# Designing a nanobody against a DinB-like protein

The target is a DinB-like domain-containing protein from the Terrabacteria group.

Target sequence: MSDLVAEQSRIADRTLTAVEELLRTIDDGDLHVADPGGGWTGATVVSHMTLAGLLWVADIARLQADPELDFFYREEIGHDTIGAIPPTAAEAADKIASLRRTMVSTMPNHTPEILERSVEITTLGRMTVAEWLPIIVGHVVHHRDQLHAVLKSRGKLPERFEVPEGHTGEDA

Starting nanobody, numbered sequentially along the chain: EVQLVESGGGLVQPGRSLTLSCAASGFTFSDLYLGWYRQAPGKQRELVAAINSYYTYYADSVKGRFTISRDNAKNSIYLQMNSLRPEDTALYYCAALNFDTLRGYWGQGTQVTVSS

Predicted complex (target, then binder):
Amino acid sequence: MSDLVAEQSRIADRTLTAVEELLRTIDDGDLHVADPGGGWTGATVVSHMTLAGLLWVADIARLQADPELDFFYREEIGHDTIGAIPPTAAEAADKIASLRRTMVSTMPNHTPEILERSVEITTLGRMTVAEWLPIIVGHVVHHRDQLHAVLKSRGKLPERFEVPEGHTGEDA
Amino acid sequence: EVQLVESGGGLVQPGRSLTLSCAASGFTFSDLYLGWYRQAPGKQRELVAAINSYYTYYADSVKGRFTISRDNAKNSIYLQMNSLRPEDTALYYCAALNFDTLRGYWGQGTQVTVSS
């Protein structure tokens, strides 16, 4: 496994572990509290991040299965693509735990041959898998931060989960 | 809408340094994945360095020579390029991805030429 893939795997693993732990400490009501600005609830954030992460895993499997595949259509399934809404904090935590296991266990599928594959992605143009992988893992980190912000805006983020702005605790 | 403007390219001798800048507008910086890419004549574009709120990434060919940084107050990222080599000659692009829409944006590019 390349240094790139190992680093991205570690980031995804630590990020999703922390999200799962948070979700196992909040109440179901906390999960469903909306951002005062009319944004997503924590439940919606969890649904979106699990769907987006699983789509990436499926994309890699499709590239492995089809050496001629070089196009993914992503424009209409970005932010507005929302999967099943978890009704409880425990179900939300289970979704995140499952995503974590799936993403981490499939990181070795980013072989040197797969990393060099060039793919047209409608939202970003032509990219290699090596170029796209940090974006997908960065998306997971972004939505962890969004979940924290949603909970904090309603006074529902437990103090022990607070992270200084722009810091994940994983750089040290 | 997000707009990206690169600056700082030029002609330099091998072993010298340049700093590239990319100014973004249209979003707060914390909402974006940001990267520097380059394309040499006759080659595919490659990722050089990337930064988000949480990590940095460098291509192996530039590790230890290039440093990416960000200034959230100015909505800008920078690429400090040290110990430049002729093979670093390329058009350098700033790129951003909006994490909420997954829509990508590219700047116009700035030319870096390393020649003796």

All structures and outcomes here are computed predictions, so real binding may differ.

## CDR3 and CDR2 along the target's helices

The first variant, A96G in CDR3, ranks level with the starting design. Alanine and glycine both only graze target L124, so the methyl group seems to contribute little. A96 stays.

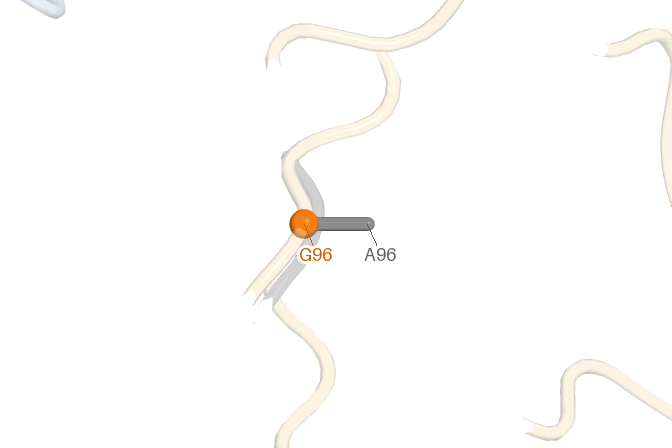
A96G, with no target residue near enough to draw; close-ups show old side chains in gray, new ones in orange and target residues in blue. Here and below, any dashes link polar atoms that lie close in one sampled model; some don't hold up in repeat predictions, and the text doesn't count them.

N52V, in CDR2, ranks better and is carried forward. Asparagine hardly reaches target G138, whereas valine packs against both G138 and H142. Glycine leaves an exposed patch on a helix, which a compact nonpolar side chain plausibly covers well. The gain comes despite a lost salt bridge between binder R103 and target E75.

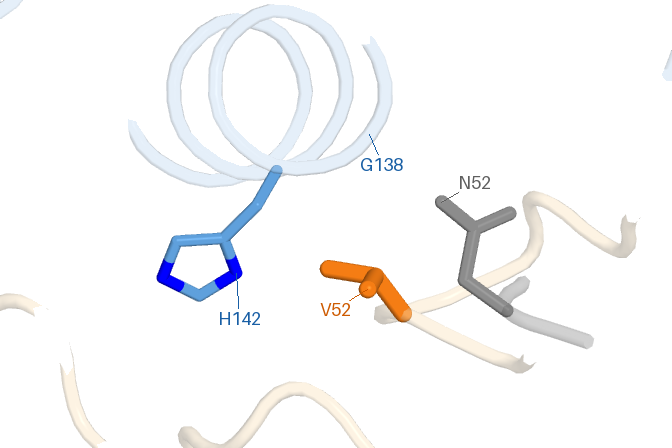
N52V beside target G138 and H142.

Y55R, also in CDR2, scores about the same as the best design so far. Tyrosine hydrogen-bonds to target Q8 and lies against I11, G138 and V141. In a shifted pose, arginine forms salt bridges with target E7, E170 and D171 but approaches the positive R10. The new attractions may simply offset that repulsion and the lost packing. Y55 is retained.

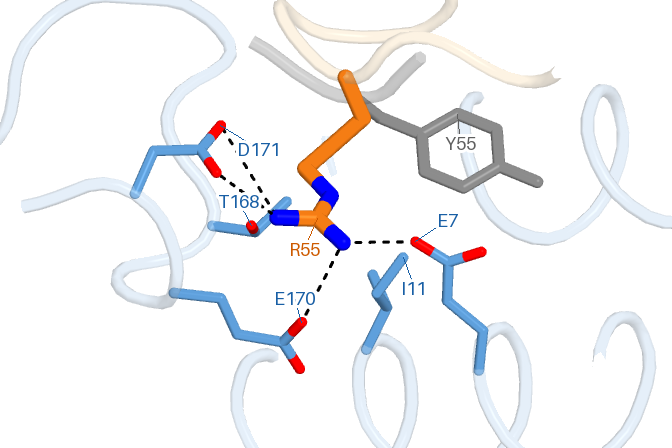
Y55R with target E7, I11, T168, E170 and D171, the old binder overlaid on the new pose.

Combining I51H and Y57F in CDR2 with D100E and G104I in CDR3 is predicted to improve binding, and all four mutations are kept. Without its hydroxyl, the ring at 57 moves from target L4 to E7, Q8, I11 and P134. The longer acid at 100 hydrogen-bonds to target H79, while I104 trades a backbone hydrogen bond with target T123 for packing against L124. Position 51 has no consistent contact before or after. No single mutation can be credited.

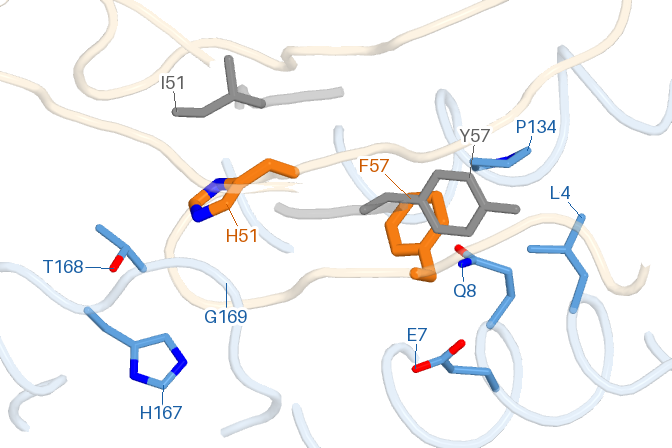
Y57F and I51H with target residues including L4, E7, Q8, P134 and H167.

## Around target R144 and H139

Y54V, in CDR2, outperforms the best design so far in silico and is adopted. Tyrosine hydrogen-bonds to target R144 and rests against V163, H167 and A172. Valine gives up R144 but fits against V163, P164, E165 and H167, and its backbone hydrogen-bonds to that of H167. The smaller residue may let this target loop settle closer.

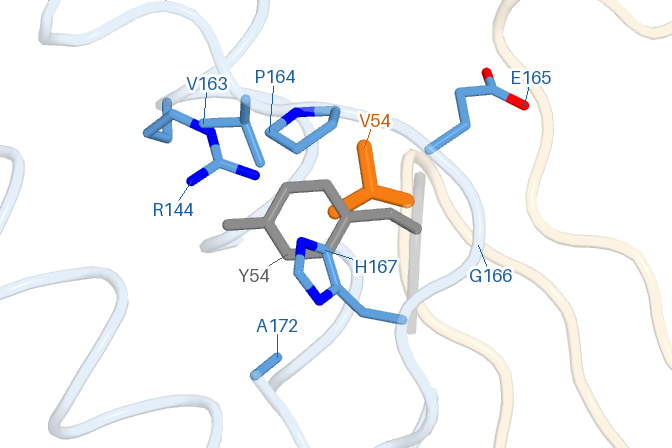
Y54V with target R144, V163 through H167, and A172.

F99L, in CDR3, ranks far worse and is discarded. Phenylalanine spans target G138, H139 and H142, whereas leucine misses H139. Binder V54 also loses touch with target E165. Since leucine is hydrophobic too, reach and shape probably matter here beyond nonpolar character.

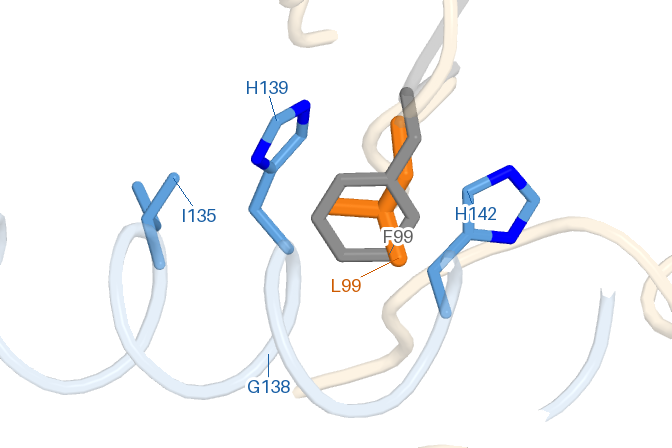
F99L beside target I135, G138, H139 and H142.

V54D scores above the best design so far and takes its place. Aspartate keeps only V163 among valine's loop contacts but forms a salt bridge with target R144, to which binder S53 now hydrogen-bonds as well. Pairing a short acid with this arginine appears to be worth more than the lost loop contacts. Elsewhere, binder R70 meets target H167, and binder F57 exchanges target P134 for L4.

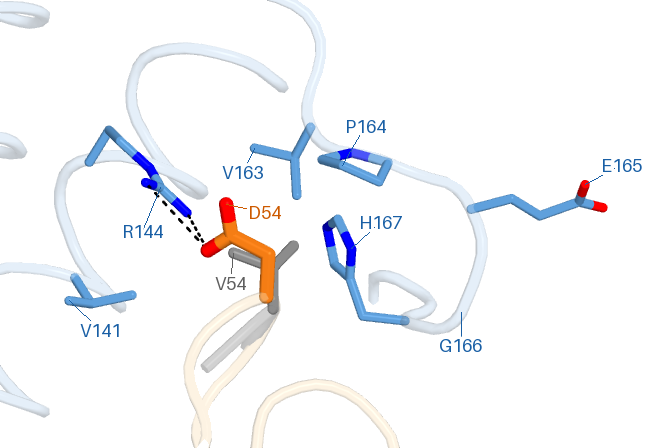
V54D with target V141, R144 and V163 through H167.

Together, Y33I in CDR1, S53G, D54K and F99N are predicted to impair binding severely, and none is kept. The pose shifts, and I33 holds target I135 but loses P134. G53 lacks the hydroxyl of serine and loses the hydrogen bonds to target R144 and D145. K54 reverses the charge that paired with R144 and finds no stable partner, while N99 only brushes target H142. Any of these losses could contribute.

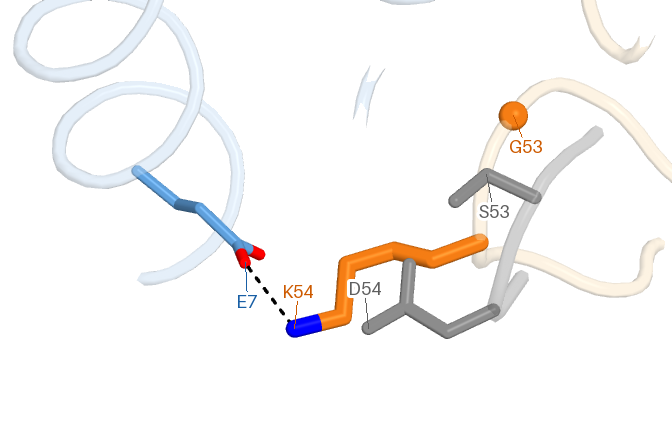
D54K and S53G with target E7, the old binder overlaid on the new pose.

## The central helix and the interface rim

A variant carrying F57L, Y58N, F99M and R103K leaves the ranking essentially unchanged and is not adopted. L57 contacts target Q8 and P134 instead of L4 and E7, while positions 58 and 103 remain peripheral. Methionine preserves the contacts of F99 with target G138, H139 and H142. Its long, flexible chain may cover what leucine cannot, although the accompanying mutations could mask a cost.

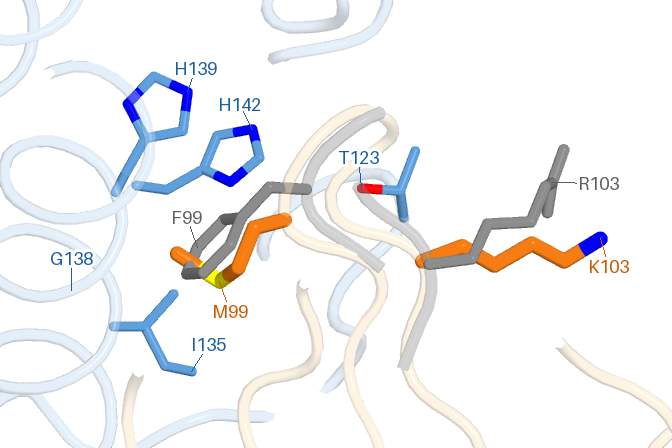
F99M and R103K with target T123, I135, G138, H139 and H142.

S30Q, in CDR1, makes no appreciable difference, so serine stays. Neither residue contacts the target consistently, which probably explains the tolerance. A new contact between binder H51 and target G166 brings no evident benefit.

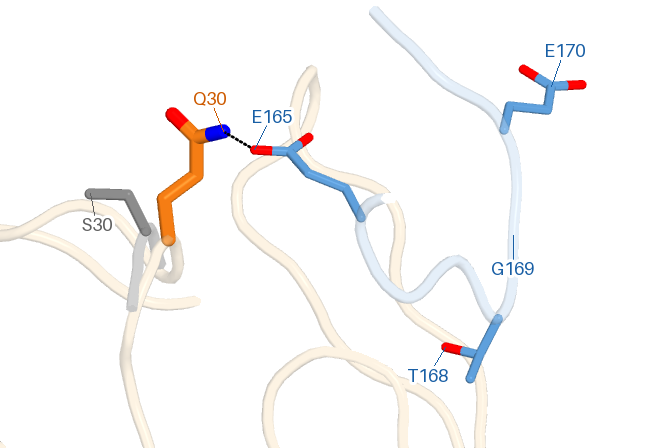
S30Q with target E165, T168, G169 and E170.

With S30T, V52I, Y58F and F99Y, the nanobody scores on a par with the best design so far, which is retained. T30 and F58 have no lasting contacts, and I52 covers target G138 and V141 as valine does. Y99 keeps the aromatic packing and adds hydrogen bonds to the backbone of target I135 and H139. These may only repay the cost of removing its hydroxyl from water.

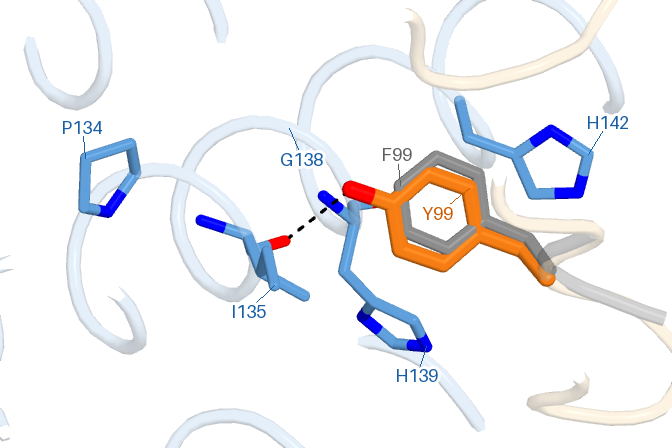
F99Y beside target P134, I135, G138, H139 and H142.

Y58E, in CDR2, ranks about the same and is set aside. Both side chains merely skim target E7, so the added negative charge is probably too peripheral to meet much repulsion.

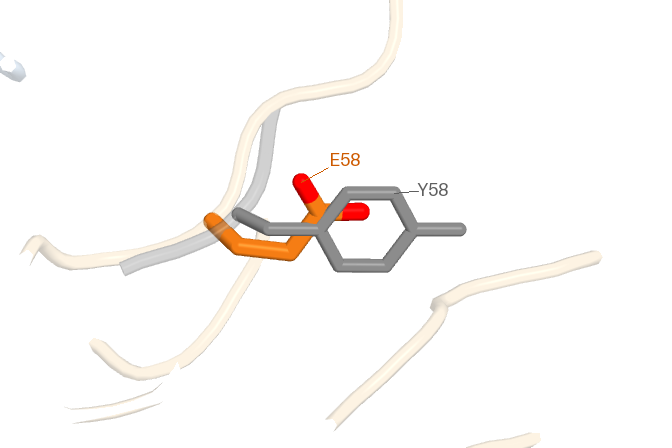
Y58E, with no target residue close enough to show.

## CDR contacts around target T123 and I135

The combination of S30H, Y33V, D54I and F99Q underperforms badly in silico and is dropped. The nanobody cannot be placed reliably, so there are no new contacts to interpret. Plausible causes include removing the acid that pairs with target R144 and the rings that cover target P134, I135 and H139.

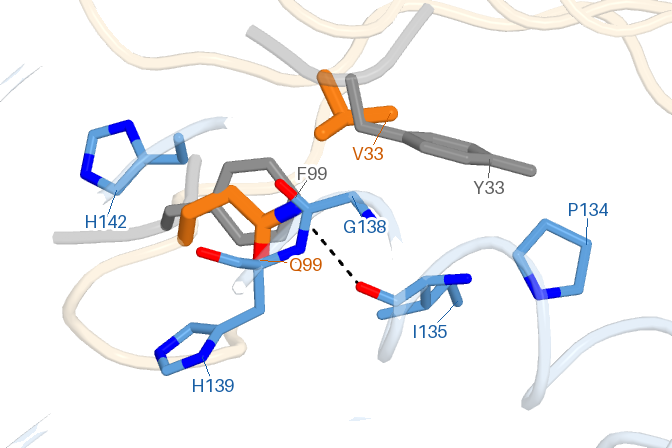
F99Q and Y33V with target P134, I135, G138, H139 and H142.

R103H, in CDR3, is predicted to leave binding much as it is, and arginine remains. Either residue makes only glancing contact with target T123, suggesting that this design does not depend on a full positive charge there.

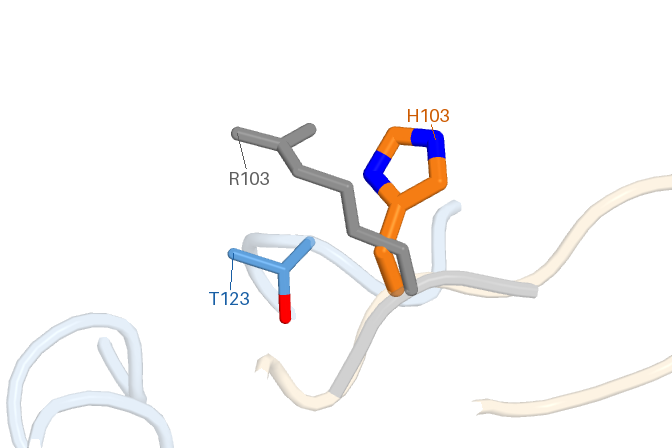
R103H beside target T123.

D54Y, L97I, F99R and I104H together score far below the best design so far and are rejected. No dependable pose emerges, so the explanation is tentative. The variant removes the charge that pairs with target R144, alters both residues lying against target L124, and puts a charged side chain where phenylalanine covers the target helix.

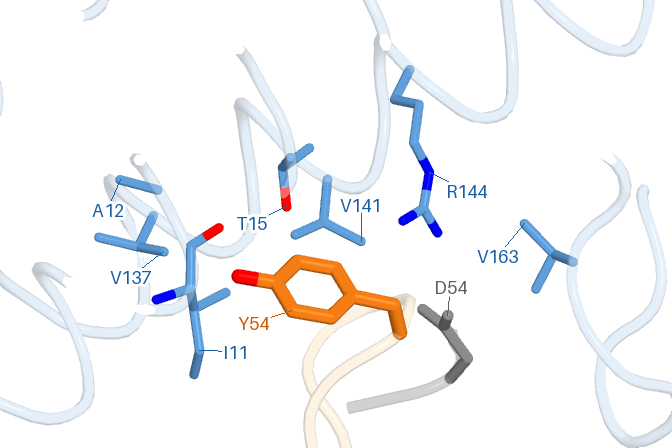
D54Y with target residues including I11, V141, R144 and V163, the variant overlaid on the earlier design's pose.

A variant with S53M, L97T, F99M and I104V ranks far worse and is not kept. In a shifted pose, M53 loses serine's hydrogen bonds to target R144 and D145. The shorter T97 and V104 leave only light contact with target I135 and L124. M99 still covers target G138, H139 and H142 and is tolerated in an earlier combination, so the other mutations are the likelier causes.

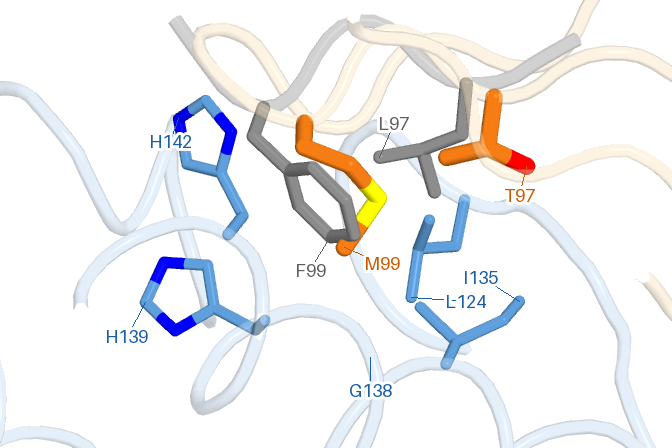
F99M and L97T with target L124, I135, G138, H139 and H142.

## The whole interface

The best design overall carries I51H, N52V, Y54D, Y57F, D100E and G104I, and ranks far better than the start, with a confidently predicted interface.

Final sequence: EVQLVESGGGLVQPGRSLTLSCAASGFTFSDLYLGWYRQAPGKQRELVAAHVSDYTFYADSVKGRFTISRDNAKNSIYLQMNSLRPEDTALYYCAALNFETLRIYWGQGTQVTVSS

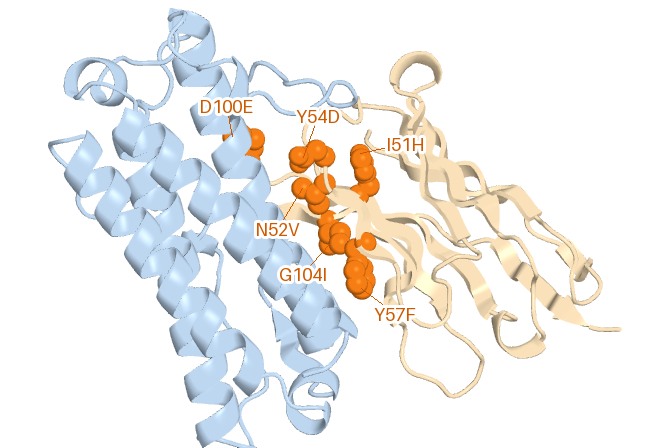
The final complex, with the target in pale blue, the binder in pale orange and side chains that differ from the start as orange spheres.

The predictions favor nonpolar cover for the target helix around G138. On the binder, this means a branched hydrophobic residue at 52, such as valine, and a side chain at 99 that reaches target H139. Phenylalanine does so, and methionine and tyrosine are tolerated in combinations. Beside this patch, they favor short polar partners for target R144 and D145: serine at 53 and aspartate at 54.

Binder Y33, L97 and I104 cover target P134, I135 and L124, while the rings of binder Y55 and F57 lie along the target's N-terminal helix. Support for bulky hydrophobic residues at 33, 97 and 104 comes only from combined mutations. Positions 30, 58 and 103 tolerate the single substitutions tried, without gain.

The clearest change to avoid is leucine at 99. The predictions also disfavor combinations that put an amide or a charge there, strip the polar partners from target R144, or shrink the side chains covering target L124 and I135.